Fitting an antibody to a mixed polar and nonpolar protein surface

A site that mixes nonpolar side chains, charges of both signs and polar backbone poses a chemical problem: a binder must cover it while compensating each polar group for the water it loses. Here the site lies on the gamma-butyrobetaine hydroxylase-like N-terminal domain-containing protein of a Marinimicrobia bacterium, and the binder is an antibody Fv. All structures and outcomes are model predictions, so experiments might show different effects.

Target sequence: MNEQQVQIKDTEIVNDYLLIQWTDETDSVISLRMMRDNCPCASCAGEKDVLGNVYKGPPLKMTAQSYQLKGLQPVGYYGLRPFWADSHTTGIYTIELLKELAAAE

Starting design: VH: EVKLVESGGGLVKPGGSLKLSCAASGFSISISFMSWVRQTADKRLEWVASIILKDIAYYSGSVKGRFTISRDIARNILYLQMSSLRSEDTAMYYCAREDLDPDYLYHWGQGTLVTVSS VL: DVVVTQTPLSLPVSLGDQASISCRSSEVKNFKLMIYFAEWYLQKPGQSPKLLIYKTSDRAPGVPDRFSGSGSGTDFTLKISRVEAEDLGVYYCFDQTIKSVKFGGGTKLEIK

The two are predicted to dock like this:
Amino acid sequence: MNEQQVQIKDTEIVNDYLLIQWTDETDSVISLRMMRDNCPCASCAGEKDVLGNVYKGPPLKMTAQSYQLKGLQPVGYYGLRPFWADSHTTGIYTIELLKELAAAE
Amino acid sequence: EVKLVESGGGLVKPGGSLKLSCAASGFSISISFMSWVRQTADKRLEWVASIILKDIAYYSGSVKGRFTISRDIARNILYLQMSSLRSEDTAMYYCAREDLDPDYLYHWGQGTLVTVSS
Amino acid sequence: DVVVTQTPLSLPVSLGDQASISCRSSEVKNFKLMIYFAEWYLQKPGQSPKLLIYKTSDRAPGVPDRFSGSGSGTDFTLKISRVEAEDLGVYYCFDQTIKSVKFGGGTKLEIK
């Protein structure tokens, strides 16, 4: 069963946090560290094969710039792509993932 | 080789229903973001719906509540169930795969025509 | 509602001419950290759309360097430096923002 997700209404960076307003008038708060440590891209989280197995590459070398945000690109109605100061741009954070990370704070 | 083949289009009366299929090969739809995009006779393109991981779906305002995007992972088929069809839903319907890196509509099918007419 | 306006709607050219197509979004973009990109698609007669440009200025694989994209914010441009017969068709911009996932209305590039 498919259900329509709420969409992003607005975003803001305050200190080391991403604040998200949703179209249902609720809010989420996620630390930038939580976002970066849970990046969903292949280099960070690994790739699934056609059988669902996850294969993960070598660990990335993290610096202070890895946790500094330069910008956000919207992706459709369903996600955000952060541009990190260490030039990491490969993670697409779906609305579902953003809500999961906010709840895990 | 990635290939997308739409089917199930046809002539239907207003208020009717139709289910479109998109058979995918060369990749698994279970790990891909998939979309339907339609093209009306005046050649305008309109995004219709997308389905992403865990079967989460997004719809354009023009079809929300009337259309349902879904997939059969075992058969590698994307679906669009259309209900309460209107004349403005007449279009060529394309399925498309969003490339995960970069995130753009790189692979498109050839389309299937839906005509809604009295 | 966000409107994505593409101009011109029809662009008659001679082979070898330069061509320029504009895409403009009506969205108010006041988020200082938000980065907006445009994509450009070409639909040749009898074919489905094909990607030409992504991230505003990057050419998709196999796209000749006579195609260039530019712009930022709400305004984007596609240029073709020397139009060839294989370039004829309808060009669409595609705008993705947190408020809008919309194609422009299309620009038909055709021979005078």

Binder residues are marked HC (heavy chain) or LC (light chain), and unmarked residues belong to the target. Numbering is sequential along each chain.

The first variant makes LC F31W and LC F37V in CDR-L1 and LC I98V in CDR-L3. Initially LC F31 grazes T11, LC F37 lies against Q73 and F83, and LC I98 meets I8 and P74. The variant ranks higher than the start and becomes the running best. The pose shifts, and the tryptophan spans I8 through T11, L72, P74 and L80, while the valines keep only Q73 and P74 respectively. The broad indole plausibly helps by bridging target strands, although its effect is not isolated.

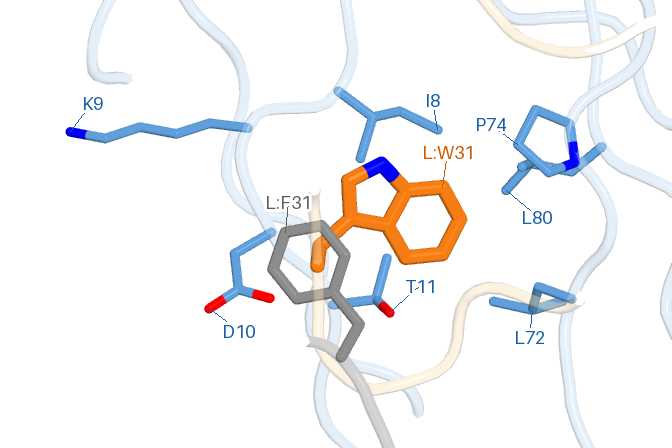
LC F31W beside I8 through T11, L72, P74 and L80, with the old side chain gray, the new orange and target residues blue. Only one of the repeated predictions is pictured each time, with dashes for its possible hydrogen bonds; the text follows the consensus of the predictions, so the two can differ.

Next come LC K32D, LC Q96I and LC T97D. The lysine's backbone hydrogen-bonds to D10, the glutamine skims the region around V75, and the threonine rests on P74. Predicted affinity falls. LC D32 bonds to the I13 backbone but sits near E12, and LC W31 loses L72, P74 and L80. Repulsion between the carboxylates may displace the loop.

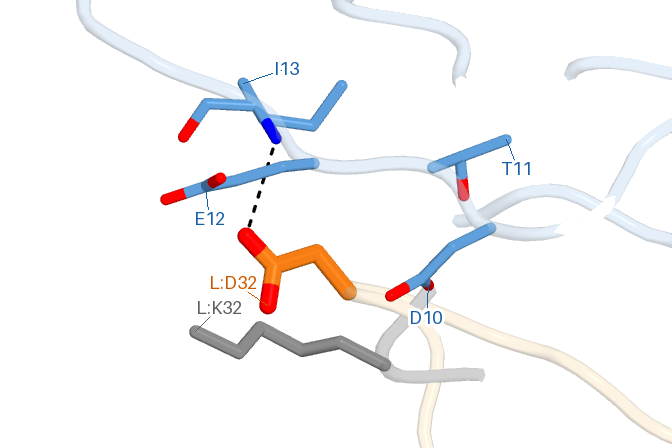
LC K32D with D10, T11, E12 and I13.

HC I52V, LC L33G and LC V101T alter side chains that touch, respectively, Y78, the T11 to I13 stretch plus L72, and G76 with Y77. This combination comes out behind in the prediction. HC V52 retains Y78 and adds T94, but the glycine keeps only the backbone bond to L72, and the threonine hardly reaches G76. Lost nonpolar packing is a likely cost.

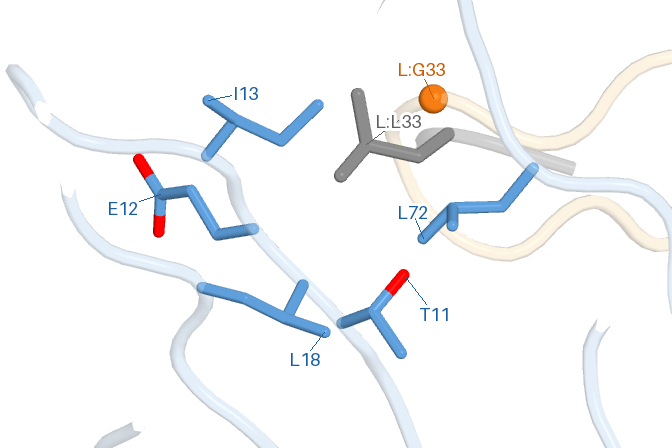
LC L33G with T11, E12, I13, L18 and L72.

Another variant combines HC I52F and HC A57R in CDR-H2 with HC D101N in CDR-H3. The isoleucine contacts Y78, the aspartate contacts T90, and the alanine has no stable partner. Predicted affinity is far lower. HC F52 trades Y78 for T94, neither other new residue holds the target, and HC K54 loses its salt bridge to E96. Both the bulky ring and the missing charge could contribute.

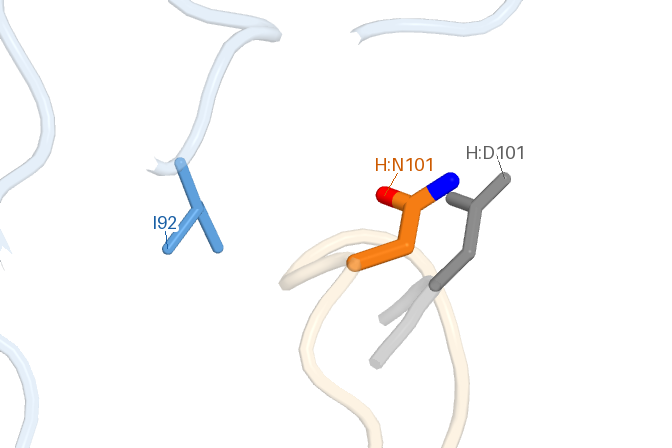
HC D101N near I92, with the old binder laid onto the new pose.

HC F27I, HC Y58F and HC Y59L follow. HC F27 and HC Y59 only brush V50 and M1 respectively, whereas HC Y58 hydrogen-bonds to Q4 and leans on Y77 and Y78. The ranking is about level, and the changes are set aside. HC F58 keeps both tyrosines without the bond, and HC I27 reaches E47, so the hydroxyl seems dispensable or compensated.

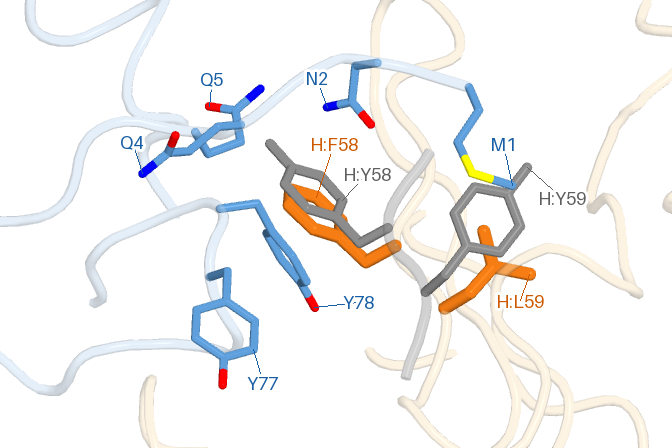
HC Y58F and HC Y59L with M1, N2, Q4, Q5, Y77 and Y78.

HC K54S and LC K55E replace two lysines, the first paired with E96 and E100, the second touching F83 and bonding to T89. The variant ranks far lower. LC E55 gains a salt bridge to R81, but HC S54 offers only a hydrogen bond to E96. The new pair apparently cannot repay the loss of a cation beside the acidic helix.

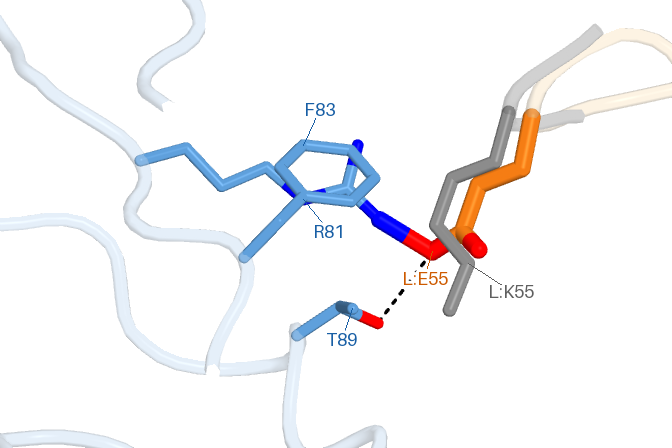
LC K55E with R81, F83 and T89.

In CDR-H3, HC P102D and HC D103G move an acid back one position. The proline has no lasting contact, while the old aspartate pairs with R81 and touches I92. Predicted affinity rises, making this the running best. HC D102 engages R81 through both a salt bridge and a backbone hydrogen bond, and HC D101 gains C41 and the A42 backbone. Removing proline and adding glycine may let the loop settle closer.

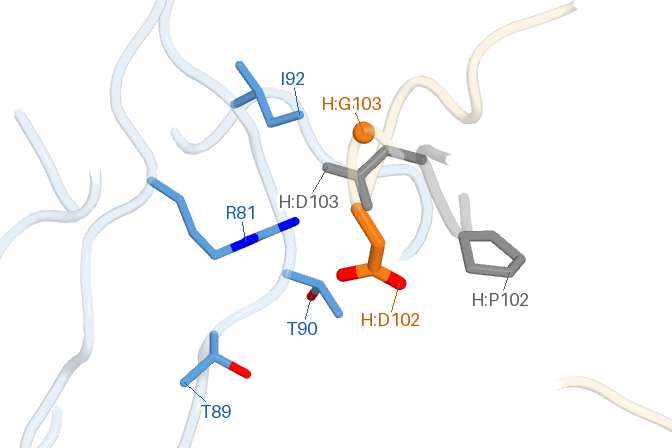
HC P102D and HC D103G with R81, T89, T90 and I92, the old binder overlaid on the new pose.

HC I31S, HC I52T and LC T97N affect residues that respectively contact D49, contact Y78 and graze P74. The result is inferior by the score. The serine loses its hold, the threonine scarcely meets Y78, and the asparagine remains marginal. Small polar side chains probably cover less surface than the isoleucines.

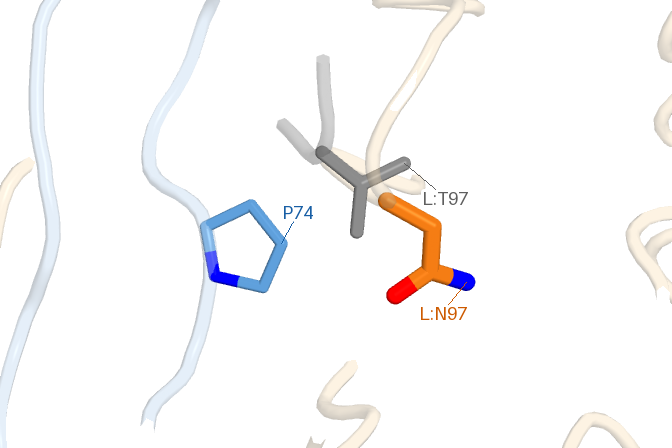
LC T97N beside P74.

With HC K54R, HC I56T and LC V98P, the changes fall on the lysine bridging E96 and E100, an isoleucine loosely near E3 and E96, and a valine now just brushing G76. Predicted affinity is essentially unchanged, so the running best stands. Arginine preserves both salt bridges, and proline meets P74. Positive charge at HC 54 appears to matter more than which residue supplies it.

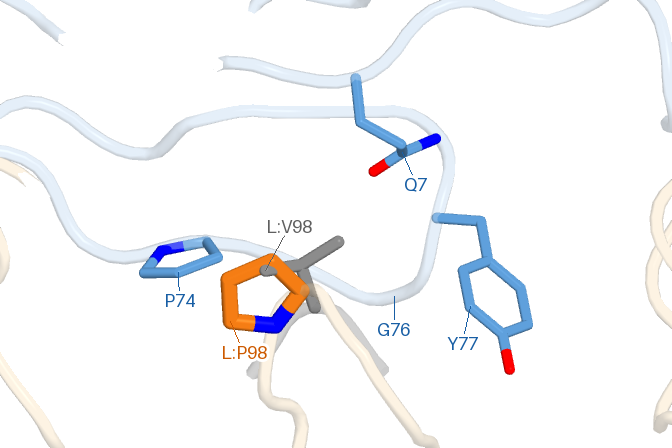
LC V98P with Q7, P74, G76 and Y77.

The next set is HC S28F, HC D102W and LC V98S, where the old residues sit on V50, pair with R81 and skim G76 respectively. It ranks lower. HC F28 still meets V50, and LC S98 reaches P74. The tryptophan keeps the backbone bond to R81 and adds T90 but forfeits the salt bridge, suggesting that bulk cannot replace charge here.

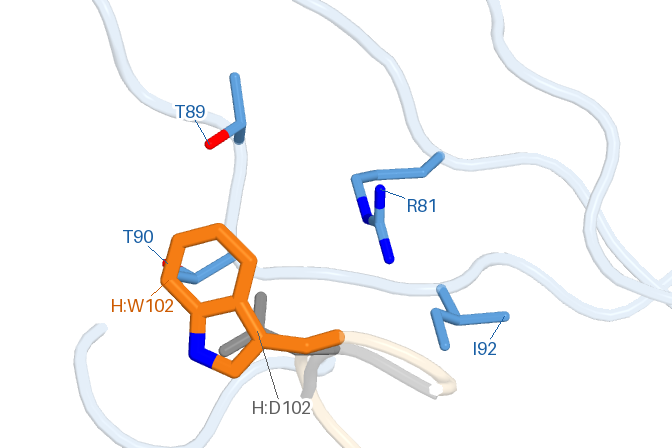
HC D102W with R81, T89, T90 and I92.

HC Y59Q, HC G103A and LC I35F are then combined. The tyrosine touches N2, the glycine lies loosely by R81 and I92, and the isoleucine covers G71 and F83 while bonding to the L72 backbone. The prediction is roughly a tie, and nothing is carried forward. LC F35 adds K70, but LC W31 and LC L33 lose packing against L72, so gains and losses may cancel.

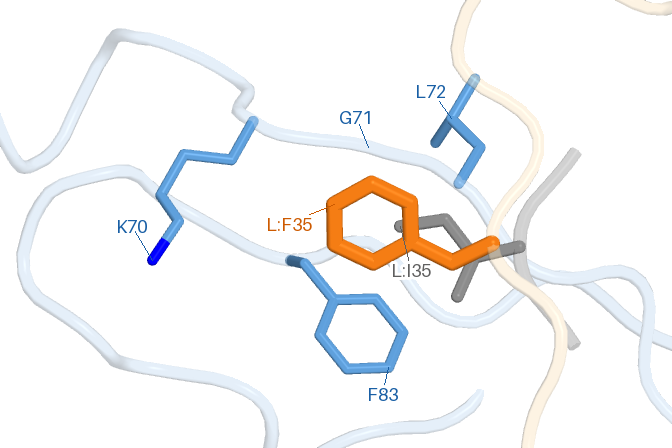
LC I35F with K70, G71, L72 and F83.

A further variant carries HC S28T, HC E98I and LC K99G. The serine touches V50, the glutamate lies against Y78 and hydrogen-bonds to it, and the lysine grazes Y77. It comes out ahead in the prediction and becomes the running best. HC T28 keeps V50, HC I98 packs against Y78 without the bond, and LC V101 gains Y77. Avoiding a partly buried carboxylate may help, though any of the changes could be responsible.

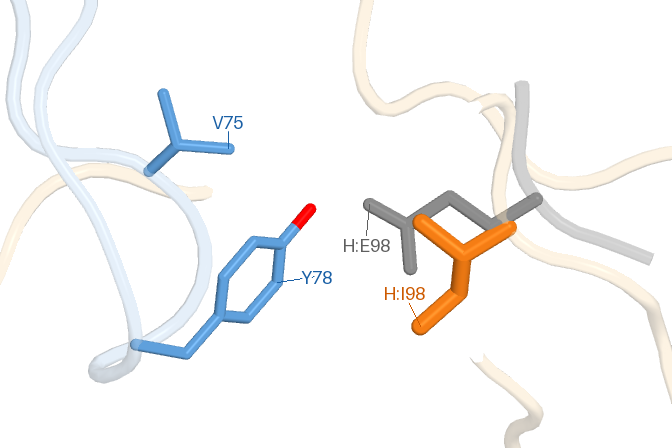
HC E98I with V75 and Y78.

HC I56T and LC Y36R replace an isoleucine resting on E96 and a tyrosine with no consistent partner. The ranking hardly moves, and neither is retained. The threonine only brushes E96 and the arginine finds no partner, implying that these side chains contribute little.

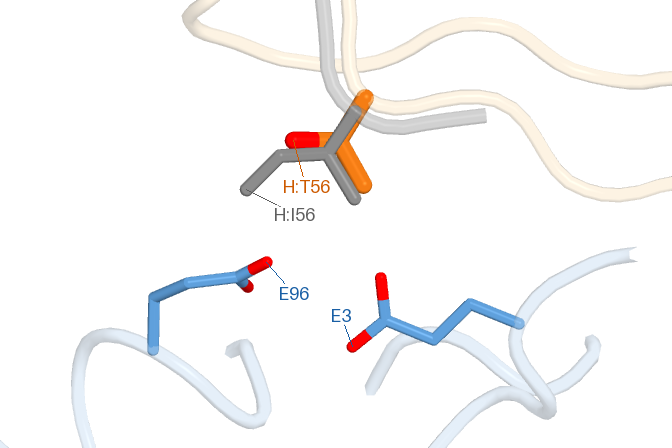
HC I56T near E3 and E96.

HC K54D reverses the charge facing E96 and E100, while LC V101L enlarges the residue on G76 and Y77. Predicted affinity is lower. The leucine preserves those contacts, but the aspartate no longer engages the target. Together with the serine and arginine variants, this points to a need for positive charge at HC 54.

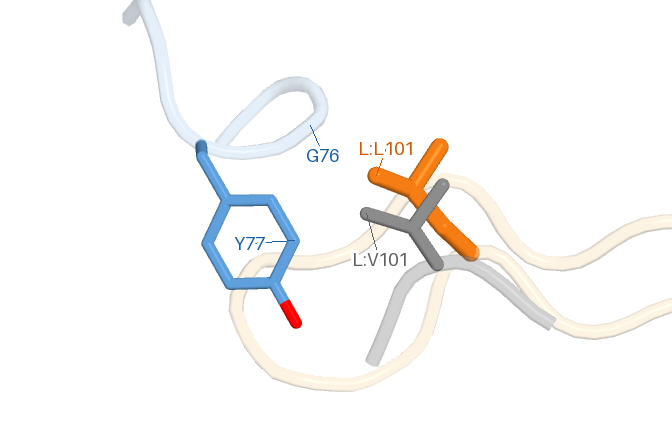
LC V101L with G76 and Y77.

HC D101P, HC D102R and LC L33T involve both chains. HC D101 contacts C41 and T90 and bonds to the A42 and G91 backbones, HC D102 pairs with R81, and LC L33 covers I13 and L72. Predicted affinity falls sharply. The threonine keeps those contacts and bonds to T11, but the proline merely grazes T90 and the arginine disengages. Proline lacks a backbone NH, and arginine should repel R81, so CDR-H3 is the likelier source of the loss.

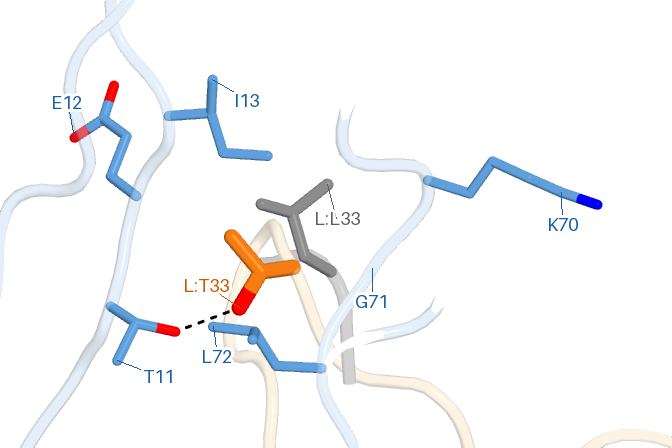
LC L33T with T11 through I13 and K70 through L72.

The best design overall is the variant that introduces HC S28T, HC E98I and LC K99G, inheriting HC P102D, HC D103G, LC F31W, LC F37V and LC I98V. It ranks far higher than the start, with a confidently predicted interface.

Final design: VH: EVKLVESGGGLVKPGGSLKLSCAASGFTISISFMSWVRQTADKRLEWVASIILKDIAYYSGSVKGRFTISRDIARNILYLQMSSLRSEDTAMYYCARIDLDDGYLYHWGQGTLVTVSS VL: DVVVTQTPLSLPVSLGDQASISCRSSEVKNWKLMIYVAEWYLQKPGQSPKLLIYKTSDRAPGVPDRFSGSGSGTDFTLKISRVEAEDLGVYYCFDQTVGSVKFGGGTKLEIK

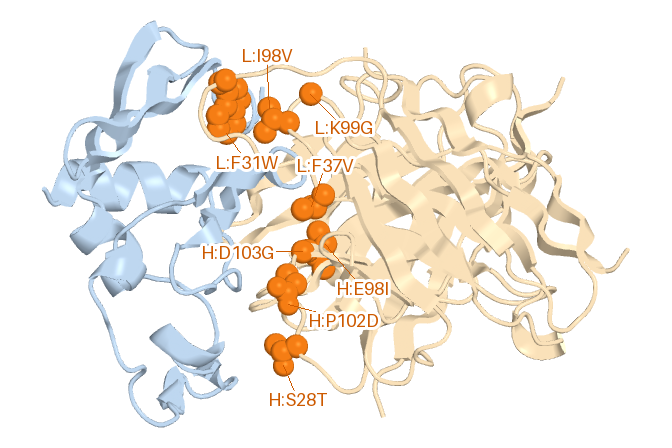
The final complex, with the target pale blue, the binder pale orange and side chains that differ from the start as orange spheres.

Against this target, the predictions favor nonpolar packing combined with matched charges. In CDR-L1, that means a large aromatic at LC 31 between I8 through T11 and P74, leucine at LC 33, and backbone bonds from LC 33 and LC 35 to L72. Around Y77 and Y78, they favor aromatics at HC 33 and HC 58, isoleucines at HC 52 and HC 98, and valine at LC 101. The preferred polar anchors are lysine or arginine at HC 54 for E96 and E100, aspartate at HC 101 for the A42 backbone, and aspartate at HC 102 for R81. They disfavor removing or reversing these charges, placing an acid beside E12, and resizing HC 52, although each preference is inferred from changes made in combination.